Biochemist: What surface does this nanobody cover on its target, a nucleotidyltransferase from Cyanophyceae?

The target sequence is: MAKTIAQLTPAERLQFDPTRNLGQSLAPQRWESAWSRLPELKKLLQDEFGATRVVVFGSLAAKETFTCWSDIDLAVWGIVPERFYAAVAVLNDQSPDIKVDLVDAERCRSLVLRQVIEDEGVEL

The starting nanobody is: QVQLQESGGGLVQPGGSLRLSCAASGDISGIIFMGWYRQSPGKQRELVATIFGNGGTDHVYSVKGRFTISRENAKNAWYLQMNSLKPEDTGVYYCHAFSLALGFSWGQGTQVTVSS

Modelled complex:
Amino acid sequence: MAKTIAQLTPAERLQFDPTRNLGQSLAPQRWESAWSRLPELKKLLQDEFGATRVVVFGSLAAKETFTCWSDIDLAVWGIVPERFYAAVAVLNDQSPDIKVDLVDAERCRSLVLRQVIEDEGVEL
Amino acid sequence: QVQLQESGGGLVQPGGSLRLSCAASGDISGIIFMGWYRQSPGKQRELVATIFGNGGTDHVYSVKGRFTISRENAKNAWYLQMNSLKPEDTGVYYCHAFSLALGFSWGQGTQVTVSS
């Protein structure tokens, strides 16, 4: 079952430490590939799960460099809680080579993450 | 289809300036971002600068402080102002745009040559 960053144990948070990727090669082709699949991922969220708003954030949308270890970070509104983890599974089935981290923006408790999404996110 | 047309390339001496323009036409609704790539002789293409329509502006950081990307929404045009040009900036500069409906679109490129 996928979790938000705020729901991770301390050990799980070490696995998601963004500074772990600082020595990694830049991946412009991977960046292009990630952007190219977003229309399909958005359509799945909207059509199958009822999403009303989808926002890209993180290294794909921010000023920071997208690396070979970077994920697709999406925030979503409008998915009922009972279907959220099914949505995570479907998105990752459609993106097997680039992990998708999906955040339920309506239930996210992290003020810092919510502010990043609002300040730096790109509306889809 | 989105059509992208670059202009403004040319020959310039080191330390000089050029302004590249990219005009977009066709189905331009829904463009999320535009940007510039360059390909120098013997190197892989690299992202030079990106500008997002709905939340942010990014710049390629290897040229930070020397190049500025901007847009003029009334003309559906984007610009790359290149100052303090160096020989290593020589290459073909490509405009590109991304939309959800069409994916990536590319111009044909404009040559920039910086030489003494």
């Amino acid at each position: 079952m996928a979790k938000t960053i705020a729901q991770l144990t301390p050990a799980e948070r070490l696995q998601f430490d963004p500074t772990r990727n600082l020595g990694q090669s830049l991946a412009p082709q991977r960046w292009e590939s990630a952007w190219s699949r977003l229309p399909e991922l958005k359509k799945l969220l909207q059509d199958e799960f009822g999403a009303t708003r989808v926002v890209v954030f993180g290294s794909l949308a921010a000023k920071e460099t997208f690396t070979c270890w970077s994920d697709i970070d999406l925030a979503v509104w409008g998915i009922v809680p009972e279907r959220f983890y099914a949505a995570v599974a479907v998105l990752n089935d459609q993106s097997p080579d680039i992990k998708v981290d999906l955040v339920d923006a309506e239930r996210c408790r992290s003020l810092v993450l919510r502010q990043v999404i609002e300040d730096e996110g790109v509306e889809l | 289809q989105v059509q992208l047309q670059e202009s403004g390339g040319g020959l310039v001496q080191p330390g000089g300036s050029l302004r590249l323009s990219c005009a977009a036409s066709g189905d331009i609704s829904g463009i999320i971002f535009m940007g510039w790539y360059r390909q120098s002789p013997g190197k892989q293409r690299e992202l030079v600068a990106t500008i997002f329509g709905n939340g942010g502006t990014d710049h390629v950081y290897s040229v930070k402080g020397r190049f500025t990307i901007s847009r003029e929404n009334a003309k559906n045009a984007w610009y790359l102002q290149m100052n303090s040009l160096k020989p290593e900036d020589t290459g073909v500069y490509y405009c590109h745009a991304f939309s959800l409906a069409l994916g990536f679109s590319w111009g044909q490129g404009t040559q920039v040559t910086v030489s003494s």

Structural biologist: It covers a target helix bearing Trp31, Glu32, Trp35, Ser36 and Pro39, the stretch around Lys63, and the tail around Val122. Numbering runs sequentially along each chain, with no antibody scheme. Every structure here is a model, and every effect on binding is computed from those models rather than measured.

Biochemist: Tell me what the binder edit p.Asn54Ala does to affinity.

Structural biologist: It lowers predicted affinity. This CDR2 asparagine only grazes target Gly121, and alanine makes no lasting contact. Binder Asp58 also slips off target Lys63, so the amide may help position the loop.

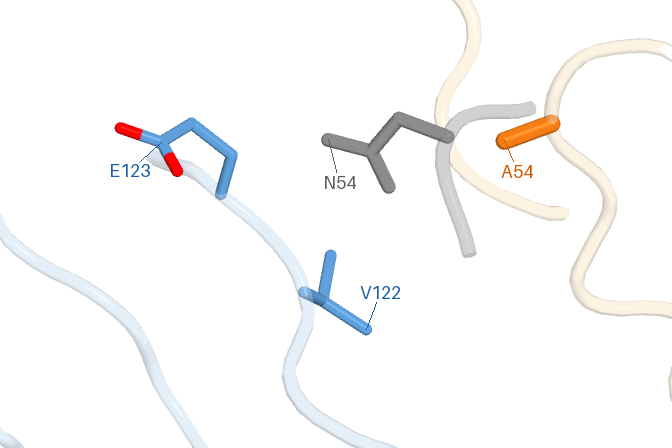
The p.Asn54Ala edit near target Val122 and Glu123, with the old side chain gray, the new one orange and target residues blue. The close-ups each come from a single predicted structure, whose polar contacts are dashed; the description keeps to bonds found in a majority of the models.

Biochemist: Is p.Gly56Asn bad news for binding?

Structural biologist: No, it's predicted to be good news, and this variant becomes the incumbent. Glycine has no stable contact, whereas asparagine hydrogen-bonds from CDR2 to the backbone of target Asp119. Binder Asn54 and Asp58 gain backbone bonds to target Gly121 and Glu64 respectively, suggesting the whole loop settles.

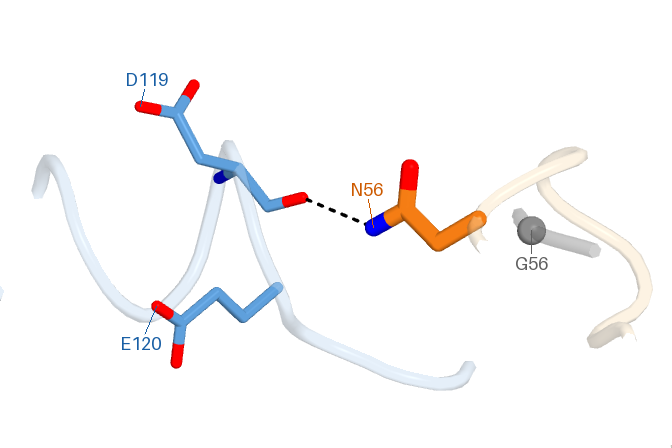
The p.Gly56Asn edit beside target Asp119 and Glu120.

Biochemist: Does p.Phe33Trp hold the target more firmly than the incumbent does?

Structural biologist: No, far less firmly, by prediction. The CDR1 phenylalanine rests against target Trp31 and Trp35, and with tryptophan no reliable binding mode emerges. The larger ring may not fit.

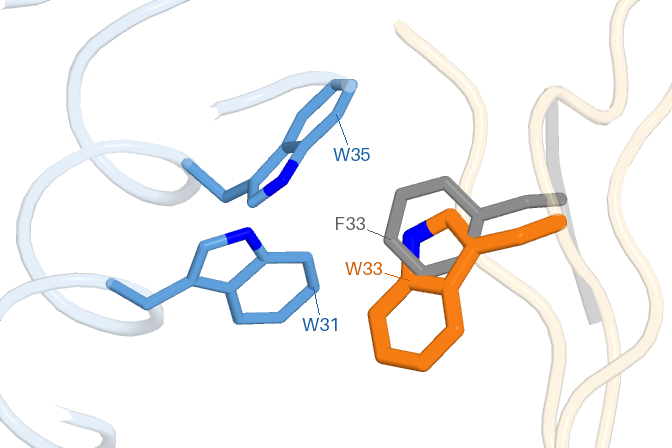
The p.Phe33Trp edit with target Trp31 and Trp35.

Biochemist: Give a verdict on p.Phe104Tyr: tighter, looser or the same?

Structural biologist: Much looser, as modelled. This CDR3 ring lies against target Trp31, Glu32 and Trp35, and the tyrosine variant cannot be placed with confidence. Perhaps the added hydroxyl lacks room or a partner.

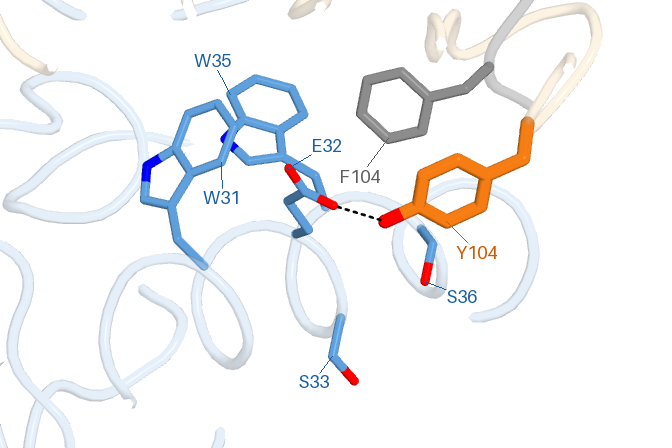
The p.Phe104Tyr edit near target Trp31, Glu32 and Trp35.

Biochemist: Is binding increased, decreased or unchanged with p.His59Asp?

Structural biologist: Predicted binding is greatly decreased, with no trustworthy pose. The CDR2 histidine only brushes target Glu64, so lost contact explains little. An added negative charge near that glutamate might be repelled.

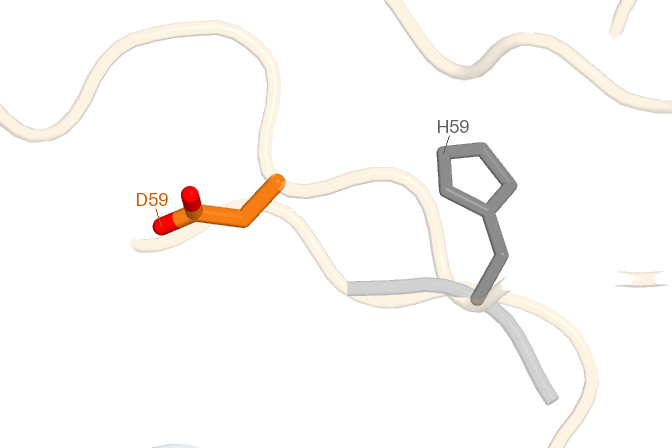
The p.His59Asp variant laid onto the earlier design's pose, with no target residue close enough to draw.

Biochemist: Does p.Asp58Asn retain less affinity than the incumbent?

Structural biologist: No, it's expected to retain about the same, so the incumbent stays. The CDR2 aspartate touches target Ala62 and Glu64 and bonds to the backbone of Lys63 and Glu64, but sits near Glu64's like charge. Asparagine simply leans on target Lys63. Relief of repulsion may offset the lost bonds.

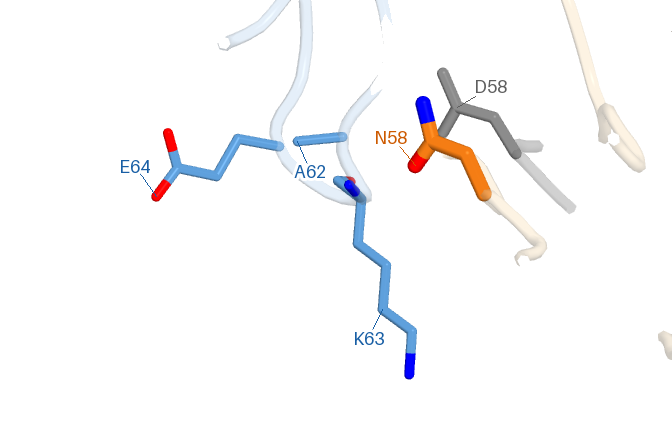
The p.Asp58Asn edit beside target Ala62, Lys63 and Glu64.

Biochemist: What does p.Phe104Met do to affinity?

Structural biologist: It lowers it in the prediction. Methionine keeps target Trp31 and Glu32 but loses Trp35. The pose shifts, binder Leu47 leaves target Lys63, and binder Asp58 loses both backbone bonds. A flexible chain seems a poor substitute for the flat ring.

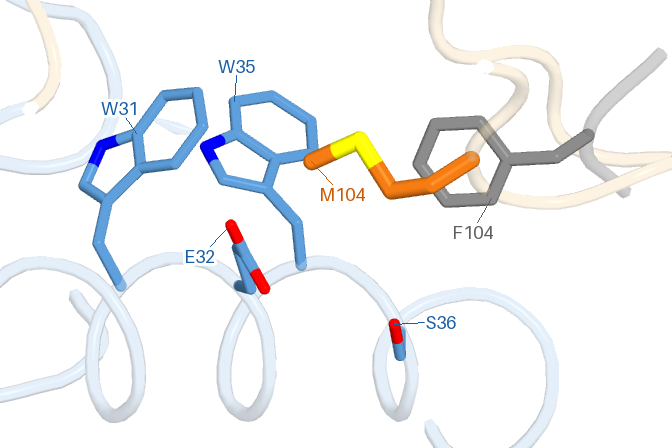
The p.Phe104Met edit near target Trp31, Glu32 and Trp35.

Biochemist: Is p.Leu100Pro bad news?

Structural biologist: Yes, very bad for predicted binding. The CDR3 leucine nestles against target Pro39 and Leu124, and the proline variant has no convincing docked arrangement. Proline shortens the hydrophobic reach and constrains the backbone, and either could be responsible.

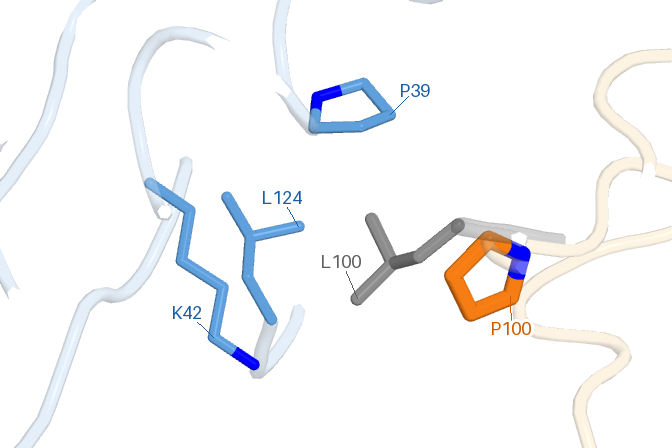
The p.Leu100Pro variant laid onto the earlier design's pose, near target Pro39, Lys42 and Leu124.

Biochemist: Does p.Thr50Asp leave the target more firmly bound?

Structural biologist: Yes, more firmly in the model, making it the new incumbent. Yet this CDR2 position trades threonine's hydrogen bond to target Lys63 for no persistent contact. The pose shifts: binder Phe52 gains target Trp31, and binder His96 bonds to target Glu32. Meanwhile binder Phe33 loses target Trp35, binder Leu47 loses target Trp31, and binder Asp58 loses its bond to target Glu64. The benefit may come from this reseating, since aspartate's own contacts don't explain it.

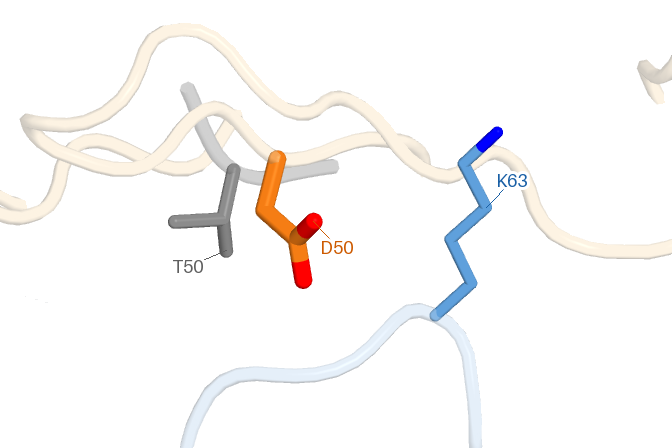
The p.Thr50Asp edit near target Lys63.

Biochemist: Your verdict on p.Ile32Tyr?

Structural biologist: Far looser, the prediction says. The CDR1 isoleucine contacts target Trp35 and Val122, and tyrosine keeps both while adding Glu123 and Leu124. But binder Asn56 loses its bond to target Asp119. Despite new contacts elsewhere too, the bulky ring may disturb the fit along the tail.

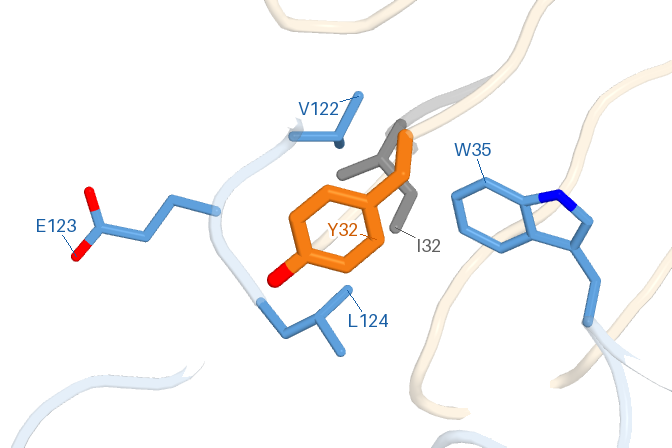
The p.Ile32Tyr edit among target Trp35, Val122, Glu123 and Leu124.

Biochemist: Classify the effect of p.Gly30Ser on binding.

Structural biologist: Sharply decreased, as computed. Neither residue makes a regular target contact from this CDR1 position. Other contacts reshuffle, with binder Phe52 leaving target Trp31, and binder Asn54 and His96 losing bonds to target Glu120 and Glu32 respectively. Possibly the loop needs glycine's backbone freedom.

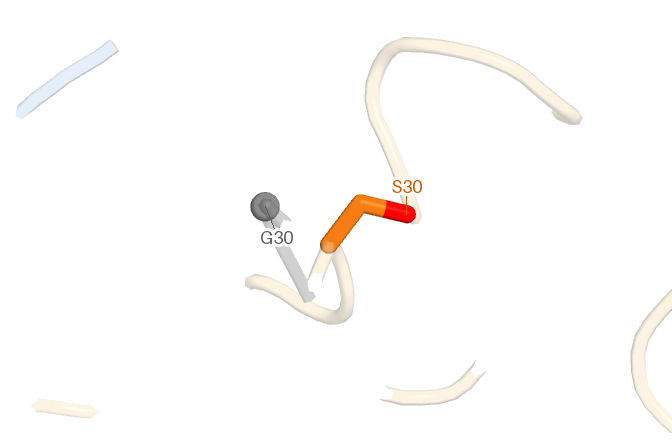
The p.Gly30Ser edit, with no target residue near enough to draw.

Biochemist: Does p.Phe98Leu retain less affinity?

Structural biologist: Yes, far less predicted affinity. The CDR3 phenylalanine lies on target Trp35 and Pro39, while leucine yields no dependable pose. Being hydrophobic is apparently not enough without the broad aromatic face.

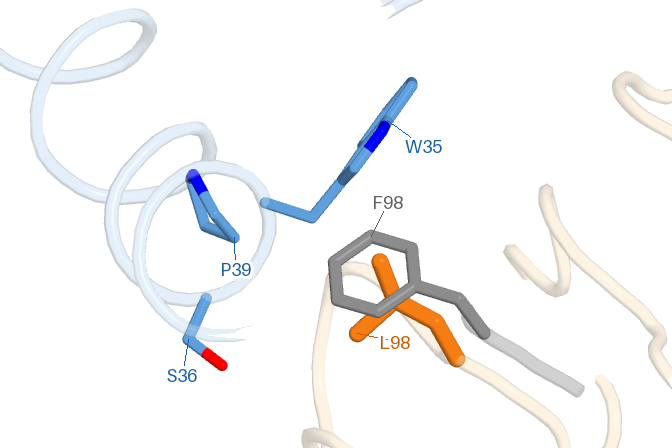
The p.Phe98Leu edit near target Trp35, Ser36 and Pro39.

Biochemist: Tell me what p.Asn54Gln does to affinity.

Structural biologist: It lowers modelled affinity steeply. In the incumbent, this asparagine rests on target Gly121 and bonds to the backbone of Glu120 and Gly121. Glutamine merely skims target Glu123, and binder Asn56 loses its bond to target Asp119. With alanine also predicted to bind worse, both the amide and its reach seem to matter.

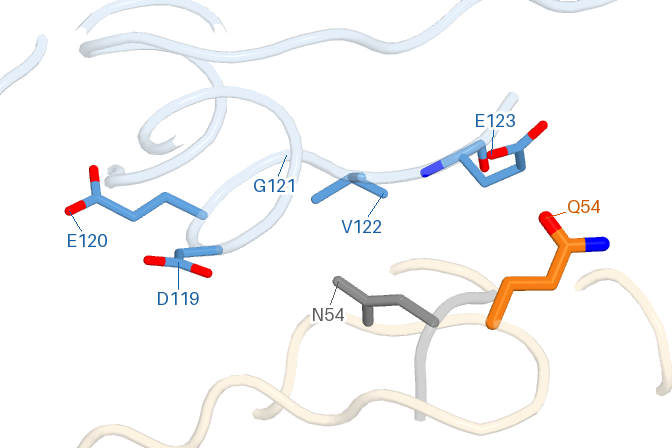
The p.Asn54Gln edit along target Asp119 to Glu123.

Biochemist: Is p.Asn56Phe bad news for binding?

Structural biologist: Yes, it's expected to be very bad. Asparagine's bond to the target Asp119 backbone gives way to glancing contacts with Ala61 and Glu120. Amid other rearrangements, binder Asn54 loses its bond to target Glu120. Like glycine, phenylalanine has no side-chain donor, which probably matters here.

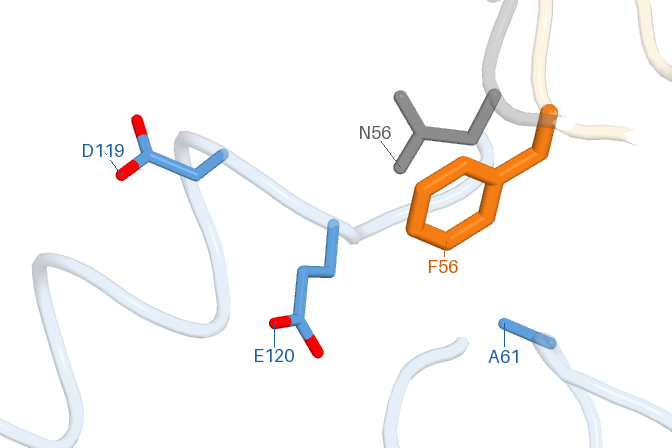
The p.Asn56Phe edit near target Ala61, Asp119 and Glu120.

Biochemist: Does p.Ile32Met grip more firmly than the incumbent?

Structural biologist: No, its predicted grip is much weaker. Methionine abandons target Trp35 and Val122 for Leu124, the pose moves, and binder Asn54 loses both backbone bonds. Taken with tyrosine, this suggests the site prefers a compact, branched side chain.

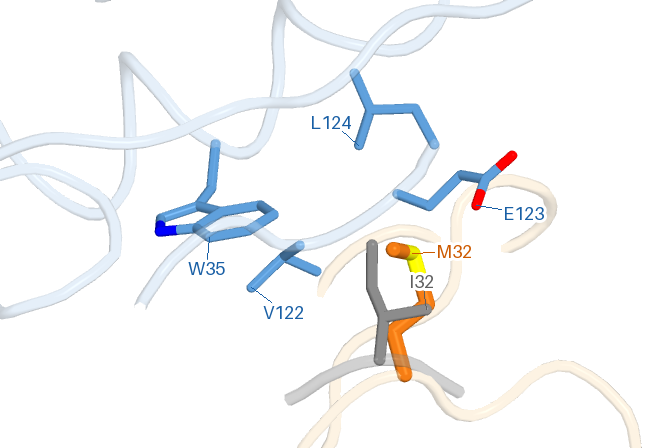
The p.Ile32Met edit near target Trp35, Val122 and Leu124.

Biochemist: Tighter, looser or the same with p.Phe104Thr?

Structural biologist: Much looser by prediction, with no credible pose. Threonine is probably too small and polar to cover target Trp31, Glu32 and Trp35. Alongside tyrosine and methionine, it points to a need for a plain aromatic ring.

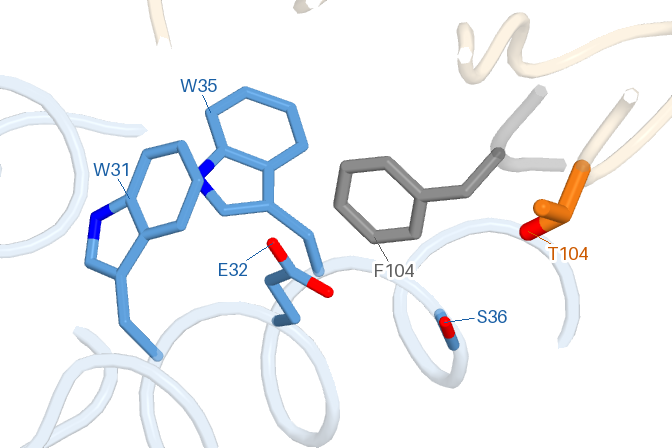
The p.Phe104Thr edit near target Trp31, Glu32 and Trp35.

Biochemist: How would you classify p.Phe52Leu?

Structural biologist: Computed binding is strongly decreased. This CDR2 ring touches target Trp31, Trp35, Ala61 and Val122, linking all three parts of the site. Leucine hardly reaches Ala61 and misses the rest. A new bond from binder Tyr37 to target Lys63 apparently cannot compensate.

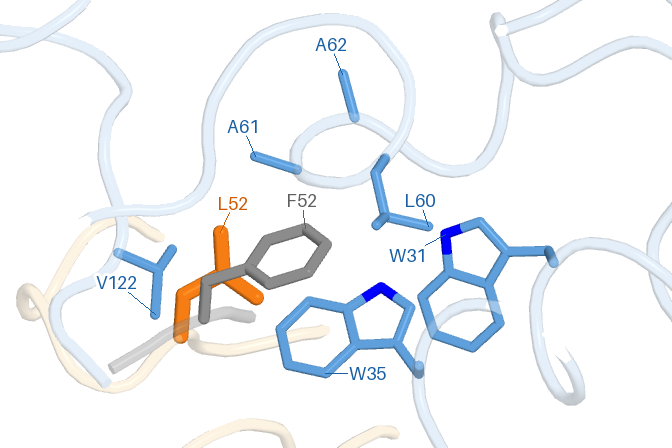
The p.Phe52Leu edit among target Trp31, Trp35, Ala61 and Val122.

Biochemist: On the current incumbent, does p.Asp58Asn retain less affinity?

Structural biologist: No, it's predicted to hold more, and it becomes the incumbent. The aspartate now only brushes target Lys63 and Glu64, and asparagine just grazes Ala61, while binder Phe98 gains target Ser36. With Asp50 in the binder, position 58 has no backbone bonds left to lose, so removing its charge may now be a net gain.

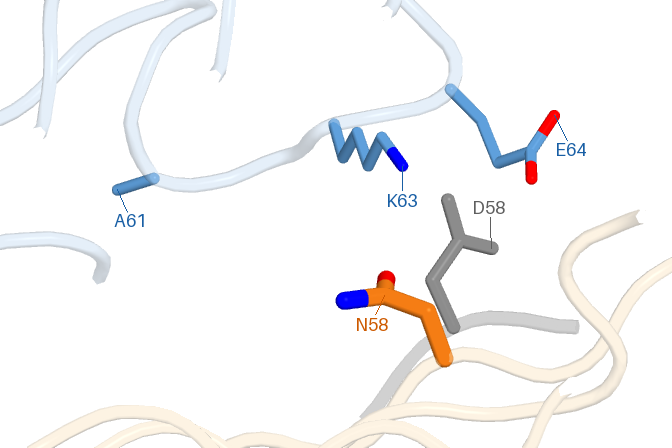
The p.Asp58Asn edit near target Ala61, Lys63 and Glu64.

Biochemist: And what does p.Phe98Leu do to affinity on this background?

Structural biologist: It lowers predicted affinity drastically. Phenylalanine here spans target Trp35, Ser36 and Pro39, and leucine again leaves the pose unresolved. The need for the ring seems to persist.

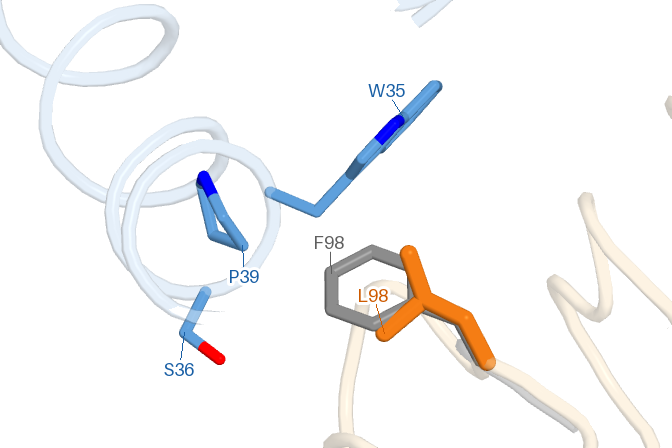
The p.Phe98Leu edit beside target Trp35, Ser36 and Pro39.

Biochemist: Which design is best overall?

Structural biologist: The one carrying p.Thr50Asp, p.Gly56Asn and p.Asp58Asn, all in CDR2. Its interface is confidently modelled, and it is predicted to bind far better than the start.

Its sequence is: QVQLQESGGGLVQPGGSLRLSCAASGDISGIIFMGWYRQSPGKQRELVADIFGNGNTNHVYSVKGRFTISRENAKNAWYLQMNSLKPEDTGVYYCHAFSLALGFSWGQGTQVTVSS

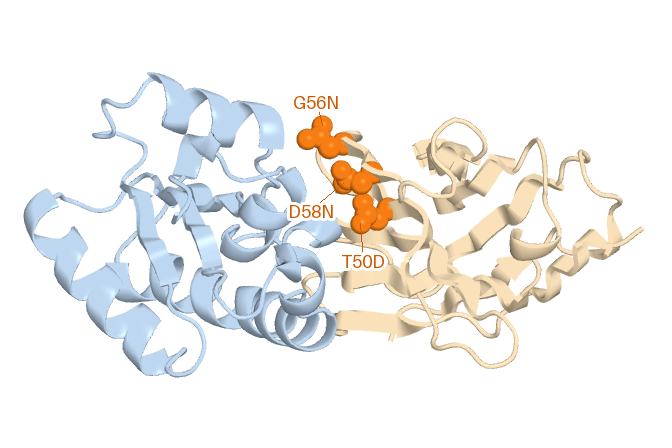
The whole final complex, with the target pale blue, the binder pale orange and side chains that differ from the start as orange spheres.

Biochemist: So what does this target want from a binder?

Structural biologist: The predictions favor a closely fitted hydrophobic cover for target Trp31 and Trp35, with phenylalanines at binder positions 33, 52, 98 and 104. Beside them, binder Ile32 bridges target Trp35 and Val122, and binder Leu100 meets target Leu124. At the edge, they favor short amides at binder 54 and 56, bonding to the target backbone from Asp119 to Gly121. Binder His96 and framework Tyr37 bond to target Glu32 and Lys63 respectively, though neither is tested by an edit.

Away from close contact, they favor keeping binder Gly30 and His59, with aspartate at 50 and, in that setting, neutral asparagine at 58. They disfavor resizing the rings, longer side chains at binder 32 or 54, a ring at 56, proline at 100 and added negative charge near target Glu64.